# Editing a nanobody against a DUF3168 domain-containing protein

The target is a DUF3168 domain-containing protein from *Kordiimonas sediminis*.

Target sequence, possibly one domain of the protein: MTRFAAGPLQAGVRDVLQASLPVMESIASLYDTVPETAVSPYLYFGASEEVAEDTKTLTGRSITFDLGIVAGSGGQCTVKSLFSLIDTALKDGGLAVSGWSLVSLSLVSARVDANQKTLQGTIAQRTTEGVLRYKALLFQQQS

Starting nanobody, numbered sequentially along the chain: DVQLQASGGGSVQAGGSLRLSCVASQNVSSFLSIGWYRQVPGSQRERVAIIYKDAIIYAGSVEGRFTISRDNAKNSIYLQMNNLKPEDSAVYYCRAKRNRDYWGQGTQVTVSS

Modelled complex:
């Protein structure tokens, strides 16, 4: 009976981010499920949570969702630059959510972690990861 | 060419009230949504109250204390803020959304203990 906005929102975000990949330096892939063979750098869809925000007459949804960045040896500066490009794309890139009006999109947090991988007892690779968390408010369009 | 002018900020004691006003250069009913956001230095701008069609949505932290209203004849929206707390201190921004976001210049609200 009630419709969920999470699928349409993710599709809209994917479309906008894929259109912006040419300016995101060496990022070539945006994953829904990160494969075991994935090679950094890449973007991925992280955790999400959908909460009802219905009114008397409107179906409303609030969605909190994560976008992940795994950068290779580019370091924290690269991840932080990608945060800015992603935020610009989501806010200025014509994000449309099929069947829903996107009334609000707010950045909740941006987090950066540096990780070290060891291979055969030596440091083989350093990776830097980032997570952007957004909150979206959507109302279902009435036809 | 959308312009938003916010006013009504100031300093008050905890428990006090303020009323913010925002005048738009265009009909406020022509926007997809319109409302108020606030920002504390060093933090992200957060939603306080918005109007979408006839729906009004408040942040949980202000529900029951703040009331947003719209006057289409005056191209204005208002935010009545009652029982103010120190954590309500912020710069308050009027925001209108059409194909993109339009922001006013902000008005400072300071609530002292």
């Amino acid at each position: 009976m009630t419709r969920f906005a999470a699928g349409p929102l993710q599709a809209g975000v994917r479309d906008v981010l894929q259109a912006s990949l040419p300016v995101m330096e060496s990022i070539a892939s945006l994953y829904d499920t990160v494969p075991e063979t994935a090679v950094s750098p890449y973007l991925y869809f992280g955790a999400s949570e959908e909460v009802a925000e219905d009114t008397k007459t409107l179906t409303g949804r609030s969605i909190t969702f994560d976008l992940g960045i795994v950068a290779g040896s580019g370091g924290q500066c690269t991840v932080k630059s990608l945060f800015s490009l992603i935020d610009t794309a989501l806010k200025d890139g014509g994000l449309a959510v099929s069947g829903w009006s996107l009334v609000s999109l707010s950045l909740v947090s941006a987090r950066v972690d540096a990780n070290q991988k060891t291979l055969q007892g030596t440091i083989a690779q350093r990776t830097t990861e980032g997570v952007l968390r957004y909150k979206a408010l959507l109302f279902q369009q009435q036809s | 060419d959308v312009q938003l002018q916010a006013s009504g900020g100031g300093s008050v004691q905890a428990g006090g009230s303020l009323r913010l006003s925002c005048v738009a250069s265009q009909n406020v009913s022509s926007f997809l949504s319109i409302g108020w956001y606030r920002q504390v230095p060093g933090s992200q701008r957060e939603r306080v109250a918005i109007i979408y069609k006839d729906a009004i949505i408040y942040a949980g932290s202000v529900e029951g204390r703040f009331t947003i209203s719209r006057d289409n004849a005056k191209n204005s929206i208002y935010l009545q803020m009652n029982n103010l707390k120190p954590e309500d201190s912020a710069v308050y921004y009027c925001r209108a959304k059409r194909n993109r976001d339009y922001w006013g210049q902000g008005t400072q609200v300071t609530v002292s203990s």

All structures and binding effects here come from computation rather than measurement.

## Round 1: A55→V

What happens when the binder's A55, in CDR2, becomes valine? The variant is predicted to bind far worse. Alanine rests against the target's T55, in a loop, whereas the valine variant has no reliable docked position. Valine branches close to the backbone, so it may be too bulky for this spot. The starting sequence remains the working design.

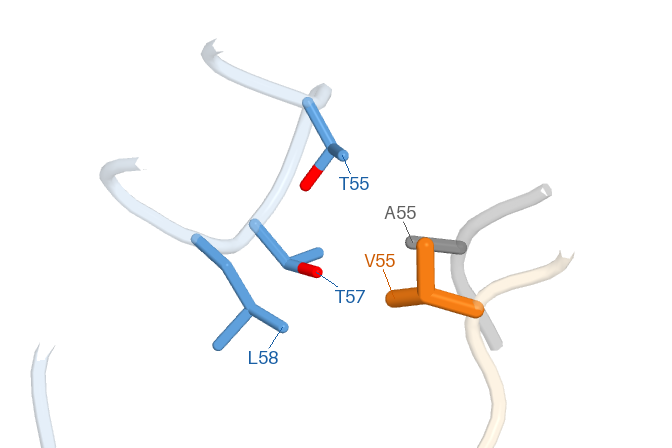
A55→V beside target T55, T57 and L58, with the old side chain in gray, the new one in orange and the target's residues in blue. In every panel, a dashed line is a polar contact in that particular model; the discussion ignores those that don't recur across predictions.

## Round 2: R95→K

Can lysine stand in for the binder's R95 in CDR3? Predicted affinity is lower, and the edit is dropped. Arginine hydrogen-bonds to the backbone of target V103; with lysine, the placement of the complex becomes uncertain. Lysine keeps the charge and much of the length, but may take up room without reproducing the bond made by arginine's flat guanidinium group.

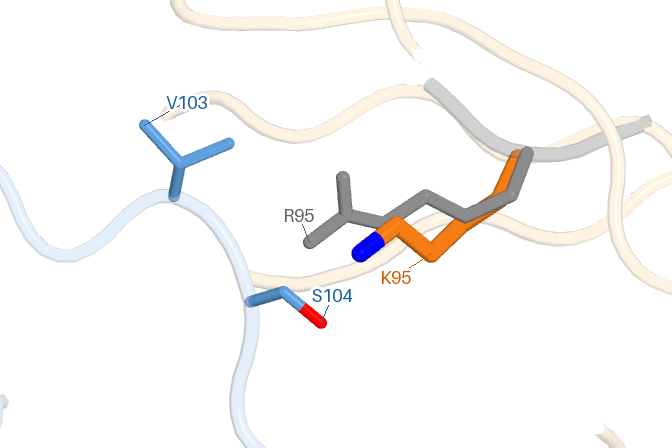
R95→K near target V103 and S104.

## Round 3: I57→Y

How does tyrosine fare at the binder's position 57 in CDR2? The predicted effect is strongly negative. Isoleucine lies against target L137 and F139, a hydrophobic patch on a strand, while the tyrosine variant cannot be placed with confidence. A long, rigid ring with a polar tip may fit this patch less well than a compact aliphatic group. I57 stays.

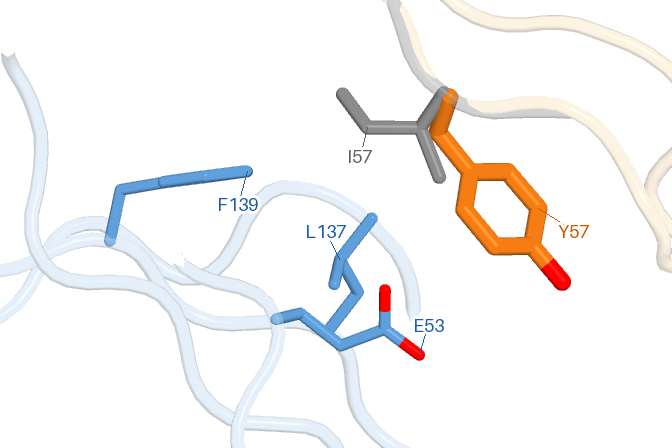
I57→Y near target E53, L137 and F139, with the variant laid onto the earlier design's pose.

## Round 4: S33→N + A55→D

What follows from putting asparagine in CDR1 and aspartate in CDR2? The pair is predicted to weaken binding sharply and is discarded. Beforehand, binder S33 grazes target V103 and binder A55 sits against target T55; afterward, no dependable arrangement emerges. Aspartate, like valine, is larger than alanine, which fits the idea of limited room at 55. The edit at 33 could equally be responsible.

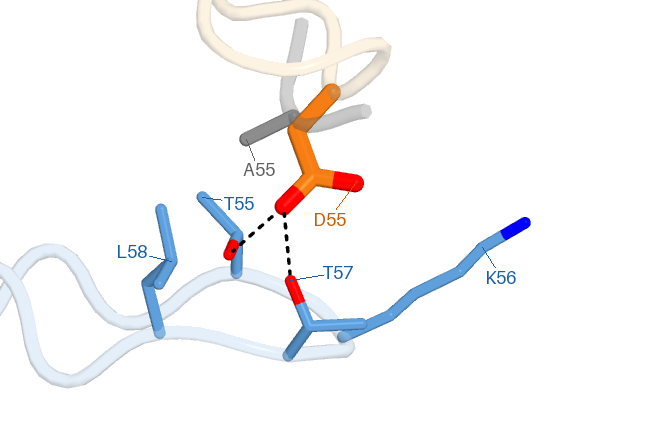
A55→D beside target T55, K56, T57 and L58.

## Round 5: S33→A + Y52→N

What do smaller side chains at binder positions 33 and 52 do? Predicted affinity is much lower, so the working design is unchanged. Binder Y52, in CDR2, nestles against target L58, S101, V103 and F139 and hydrogen-bonds to S101. The variant has no well-defined binding mode. Asparagine lacks the ring's broad surface, a plausible cause, although the loss of the binder's S33 hydroxyl may also matter.

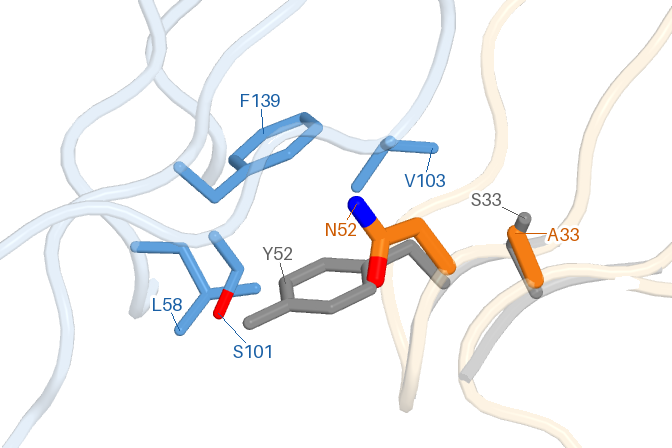
S33→A + Y52→N near target L58, S101, V103 and F139, with the variant laid onto the earlier design's pose.

## Round 6: Y52→Q

What about glutamine at 52, with nothing else altered? This design is predicted to bind much worse and is set aside. Tyrosine's packing and its hydrogen bond to target S101 give way to an uncertain docking. Because the edit stands alone, it shows that the prediction depends on this position. A flexible amide can make hydrogen bonds, but probably cannot cover target L58, V103 and F139 as the ring does.

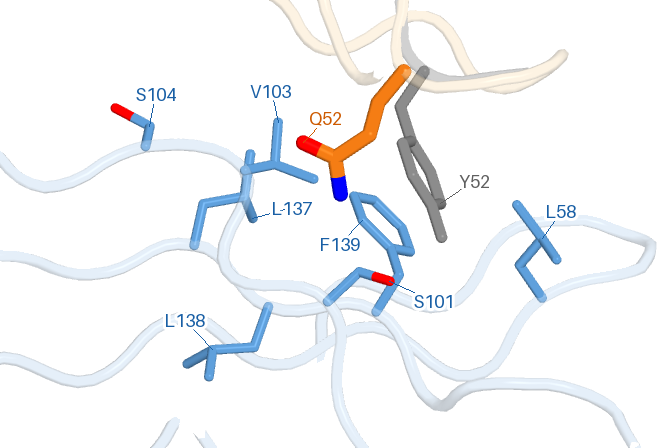
Y52→Q near target L58, S101, V103 and F139, with the variant laid onto the earlier design's pose.

## Round 7: L32→F + S33→T + R95→Y

How does the binder respond to two edits in CDR1 and a tyrosine in CDR3? The predicted effect is large and negative, and none is kept. In the working design, binder L32 brushes target S101 and L102, binder S33 brushes target V103, and binder R95 bonds to that valine's backbone. The variant settles into no trustworthy position. Two rings and an extra methyl group may crowd this stretch of the target, but the blame cannot be divided.

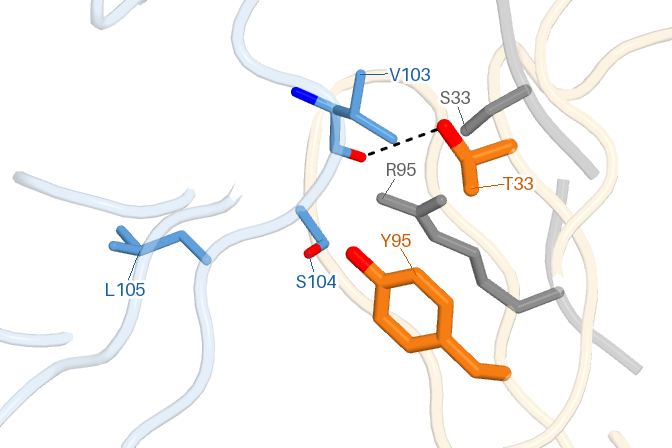
S33→T + R95→Y near target V103, S104 and L105.

## Round 8: N99→R

Does arginine at the binder's position 99 in CDR3 make a difference? Predicted affinity is about the same. Neither asparagine nor arginine keeps a lasting contact with the target, so the added charge appears to have no partner. Elsewhere, the binder's framework R47 comes to rest on target L137, without a clear benefit. The working design keeps N99.

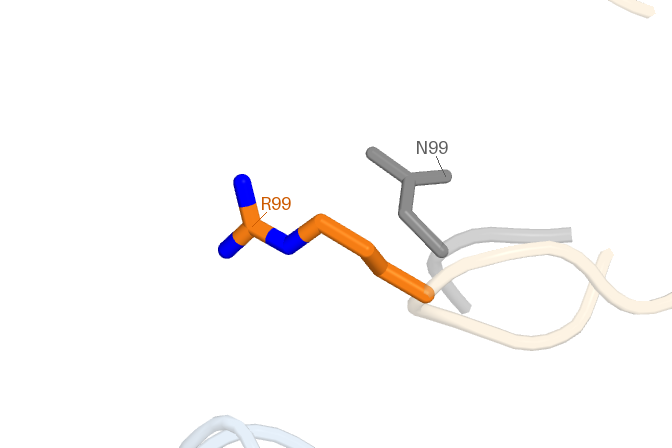
N99→R, with no target residue close enough to be drawn.

## Round 9: L32→D + Y52→W + I57→T

What comes of combining aspartate in CDR1 with tryptophan and threonine in CDR2? The combination is predicted to weaken binding greatly and is not adopted. The edits replace a leucine skimming target S101 and L102, the tyrosine bonded to target S101, and the isoleucine lying on target L137 and F139. No convincing docked structure results. Tryptophan is larger and lacks the hydroxyl, while the other two edits make nonpolar positions polar; any of these could be costly.

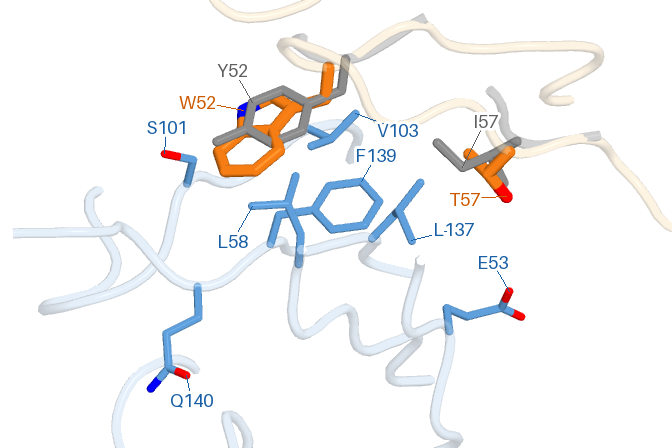
Y52→W + I57→T near target L58, S101, V103, L137 and F139.

## Round 10: S33→L + Y52→F

What if binder positions 33 and 52 both become nonpolar? Predicted affinity is far lower, and both edits are dropped. The variant's position on the target is unresolved. Phenylalanine keeps the ring but cannot make tyrosine's side-chain hydrogen bond to target S101, and leucine adds bulk where serine only skirts target V103. The hydroxyl at 52 may matter, but this pair does not isolate it.

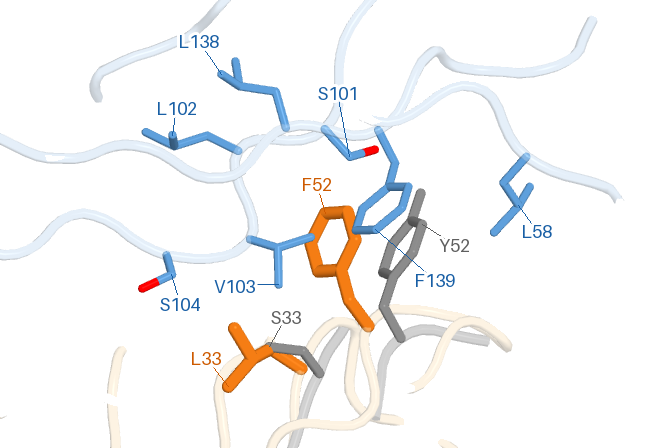
S33→L + Y52→F near target L58, S101, V103 and F139, with the variant laid onto the earlier design's pose.

## Round 11: I50→L + I57→V

How do two aliphatic swaps in CDR2 play out? The variant is predicted to bind better and becomes the working design. Binder I50 only grazes target V103 and L137, whereas leucine packs against both. At binder position 57, valine retains the contacts with target L137 and F139. Leucine branches farther from the backbone and may reach the hydrophobic surface more easily, though neither edit is tested alone.

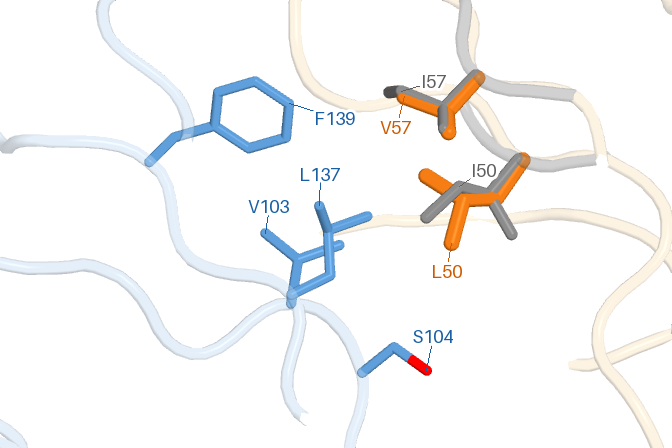
I50→L + I57→V near target V103, S104, L137 and F139.

## Round 12: R95→S

What happens when the binder's R95 shrinks to serine? The predicted effect is positive, and S95 is carried forward. Arginine's hydrogen bond to the backbone of target V103 disappears, and serine makes no persistent contact of its own. However, binder L32 now packs against target V103, and binder R47 hydrogen-bonds to target S104.

A short side chain may let these other residues settle closer. That would fit the earlier lysine and tyrosine variants, which free little or no room. A residue can make a hydrogen bond and still be worth replacing.

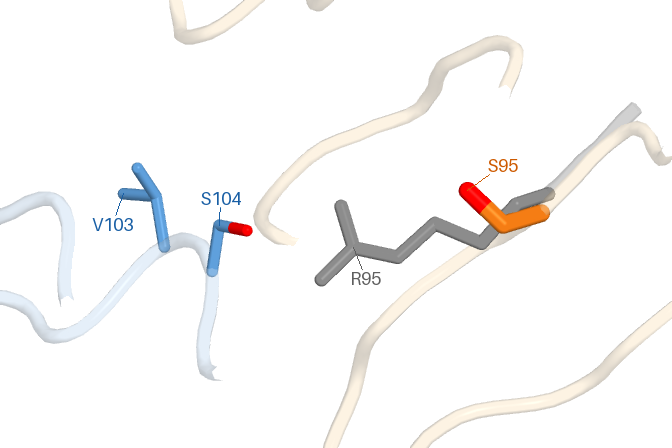
R95→S near target V103 and S104.

## Round 13: L32→M + S33→D + Y52→G

How do methionine and aspartate in CDR1 fare alongside glycine in CDR2? They are predicted to weaken binding severely, leaving the working design as it is. By now binder L32 packs against target V103, and binder S33 hydrogen-bonds to its backbone. With the edits, the complex cannot be modelled reliably. Glycine removes the whole side chain of binder Y52, probably damaging enough given the glutamine result, so little can be concluded about the other two edits.

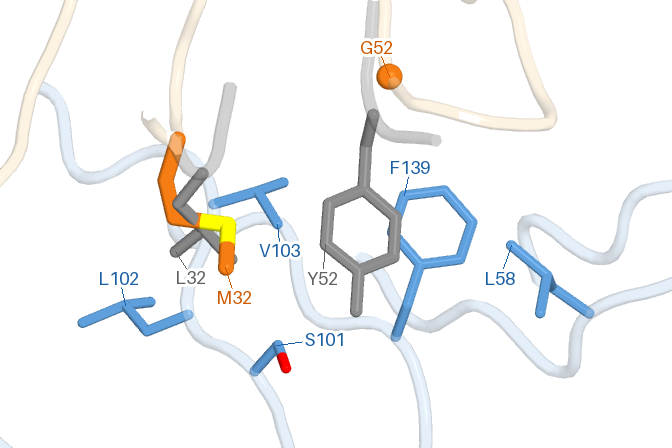
L32→M + Y52→G near target L58, S101, V103 and F139, with the variant laid onto the earlier design's pose.

## Round 14: L32→D + D101→E

What is the effect of aspartate at 32 in CDR1 with glutamate at 101 in CDR3? The design is predicted to bind far worse and is discarded. Binder position 32 loses its packing against target V103, and binder position 101 loses a glancing contact with target L105. Binder S33 also gives up its bond to the V103 backbone, and binder V57 comes off target L137. A carboxylate is a poor partner for valine, making the edit at 32 the likelier cause, though this is unproven.

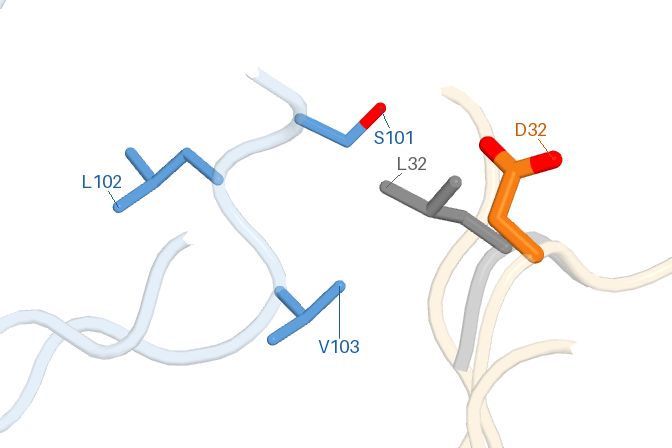
L32→D near target S101, L102 and V103.

## Round 15: I34→T + V57→I + K97→R

What results from one edit in each CDR? Predicted affinity is higher, and all three edits enter the working design. Binder K97 packs against target V103; arginine keeps that contact, adds packing against target L102 and hydrogen-bonds to the L102 backbone. Isoleucine at 57 covers target L137 and F139 as valine does, and position 34 has no stable target contact in either form.

Elsewhere, binder D54 gains a hydrogen bond to target T57, while binder A55 loses contact with target F139. Arginine's reach toward the backbone is an appealing explanation, but the credit belongs to the set.

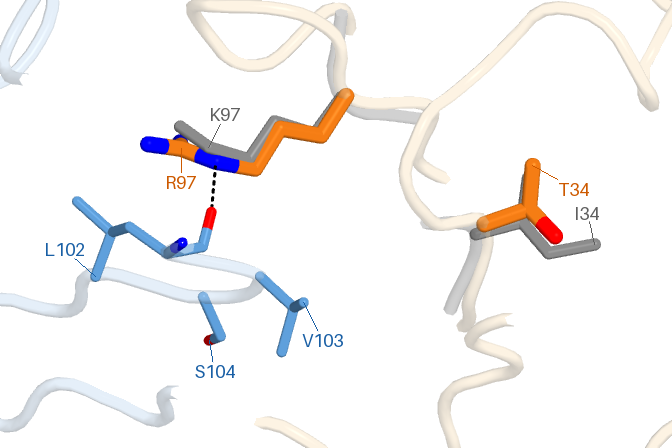
I34→T + K97→R near target L102, V103 and S104.

## Round 16: L50→M + R100→N

What do methionine at 50 in CDR2 and asparagine at 100 in CDR3 bring? The predicted effect is strongly negative, so neither is retained. Binder L50 packs against target V103, whereas methionine only brushes V103 and S104. Binder R100 forms a salt bridge with target D92, in a helix, but neutral asparagine merely grazes K91 and D92. The bond from binder D54 to target T57 also vanishes. Looser packing and the missing charge pair could both contribute.

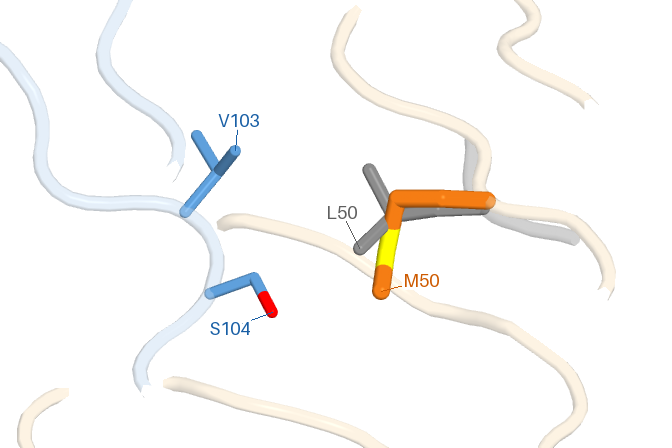
L50→M near target V103 and S104.

## The final design

The best design overall comes from round 15. It differs from the start by I34→T + I50→L + R95→S + K97→R, with position 57 back at isoleucine. It is predicted to bind far better than the starting nanobody, and its interface is modelled with confidence.

Final sequence: DVQLQASGGGSVQAGGSLRLSCVASQNVSSFLSTGWYRQVPGSQRERVALIYKDAIIYAGSVEGRFTISRDNAKNSIYLQMNNLKPEDSAVYYCSARRNRDYWGQGTQVTVSS

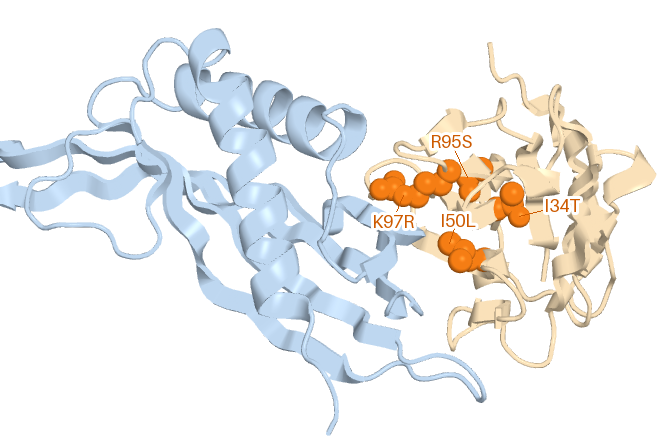
The whole final complex, with the target in pale blue, the binder in pale orange and the side chains that differ from the start as orange spheres.

## What this target wants from a binder

The predictions favor covering the hydrophobic strand surface around target V103, L137 and F139. On the binder, that means tyrosine at 52, whose ring packs while it bonds to target S101, leucine at 32 and 50, and isoleucine or valine at 57.

They also favor polar partners in and around that surface. Binder S33 and R97 bond to the backbone at target V103 and L102, and framework Y37 and R47 bond to target S104. Farther out, binder Q44 rests on target L107, binder D54 bonds to target T57, and the positive charge of binder R100 pairs with target D92. These roles are read from the modelled contacts and are not tested singly.

Small side chains are favored at binder positions 55 and 95, alanine and serine respectively. The clearest things to avoid are glutamine at 52, tyrosine at 57, valine at 55 and lysine at 95. Combined edits also argue, less firmly, against any other replacement of Y52, a negative charge at 32, and methionine at 50 together with a neutral residue at 100.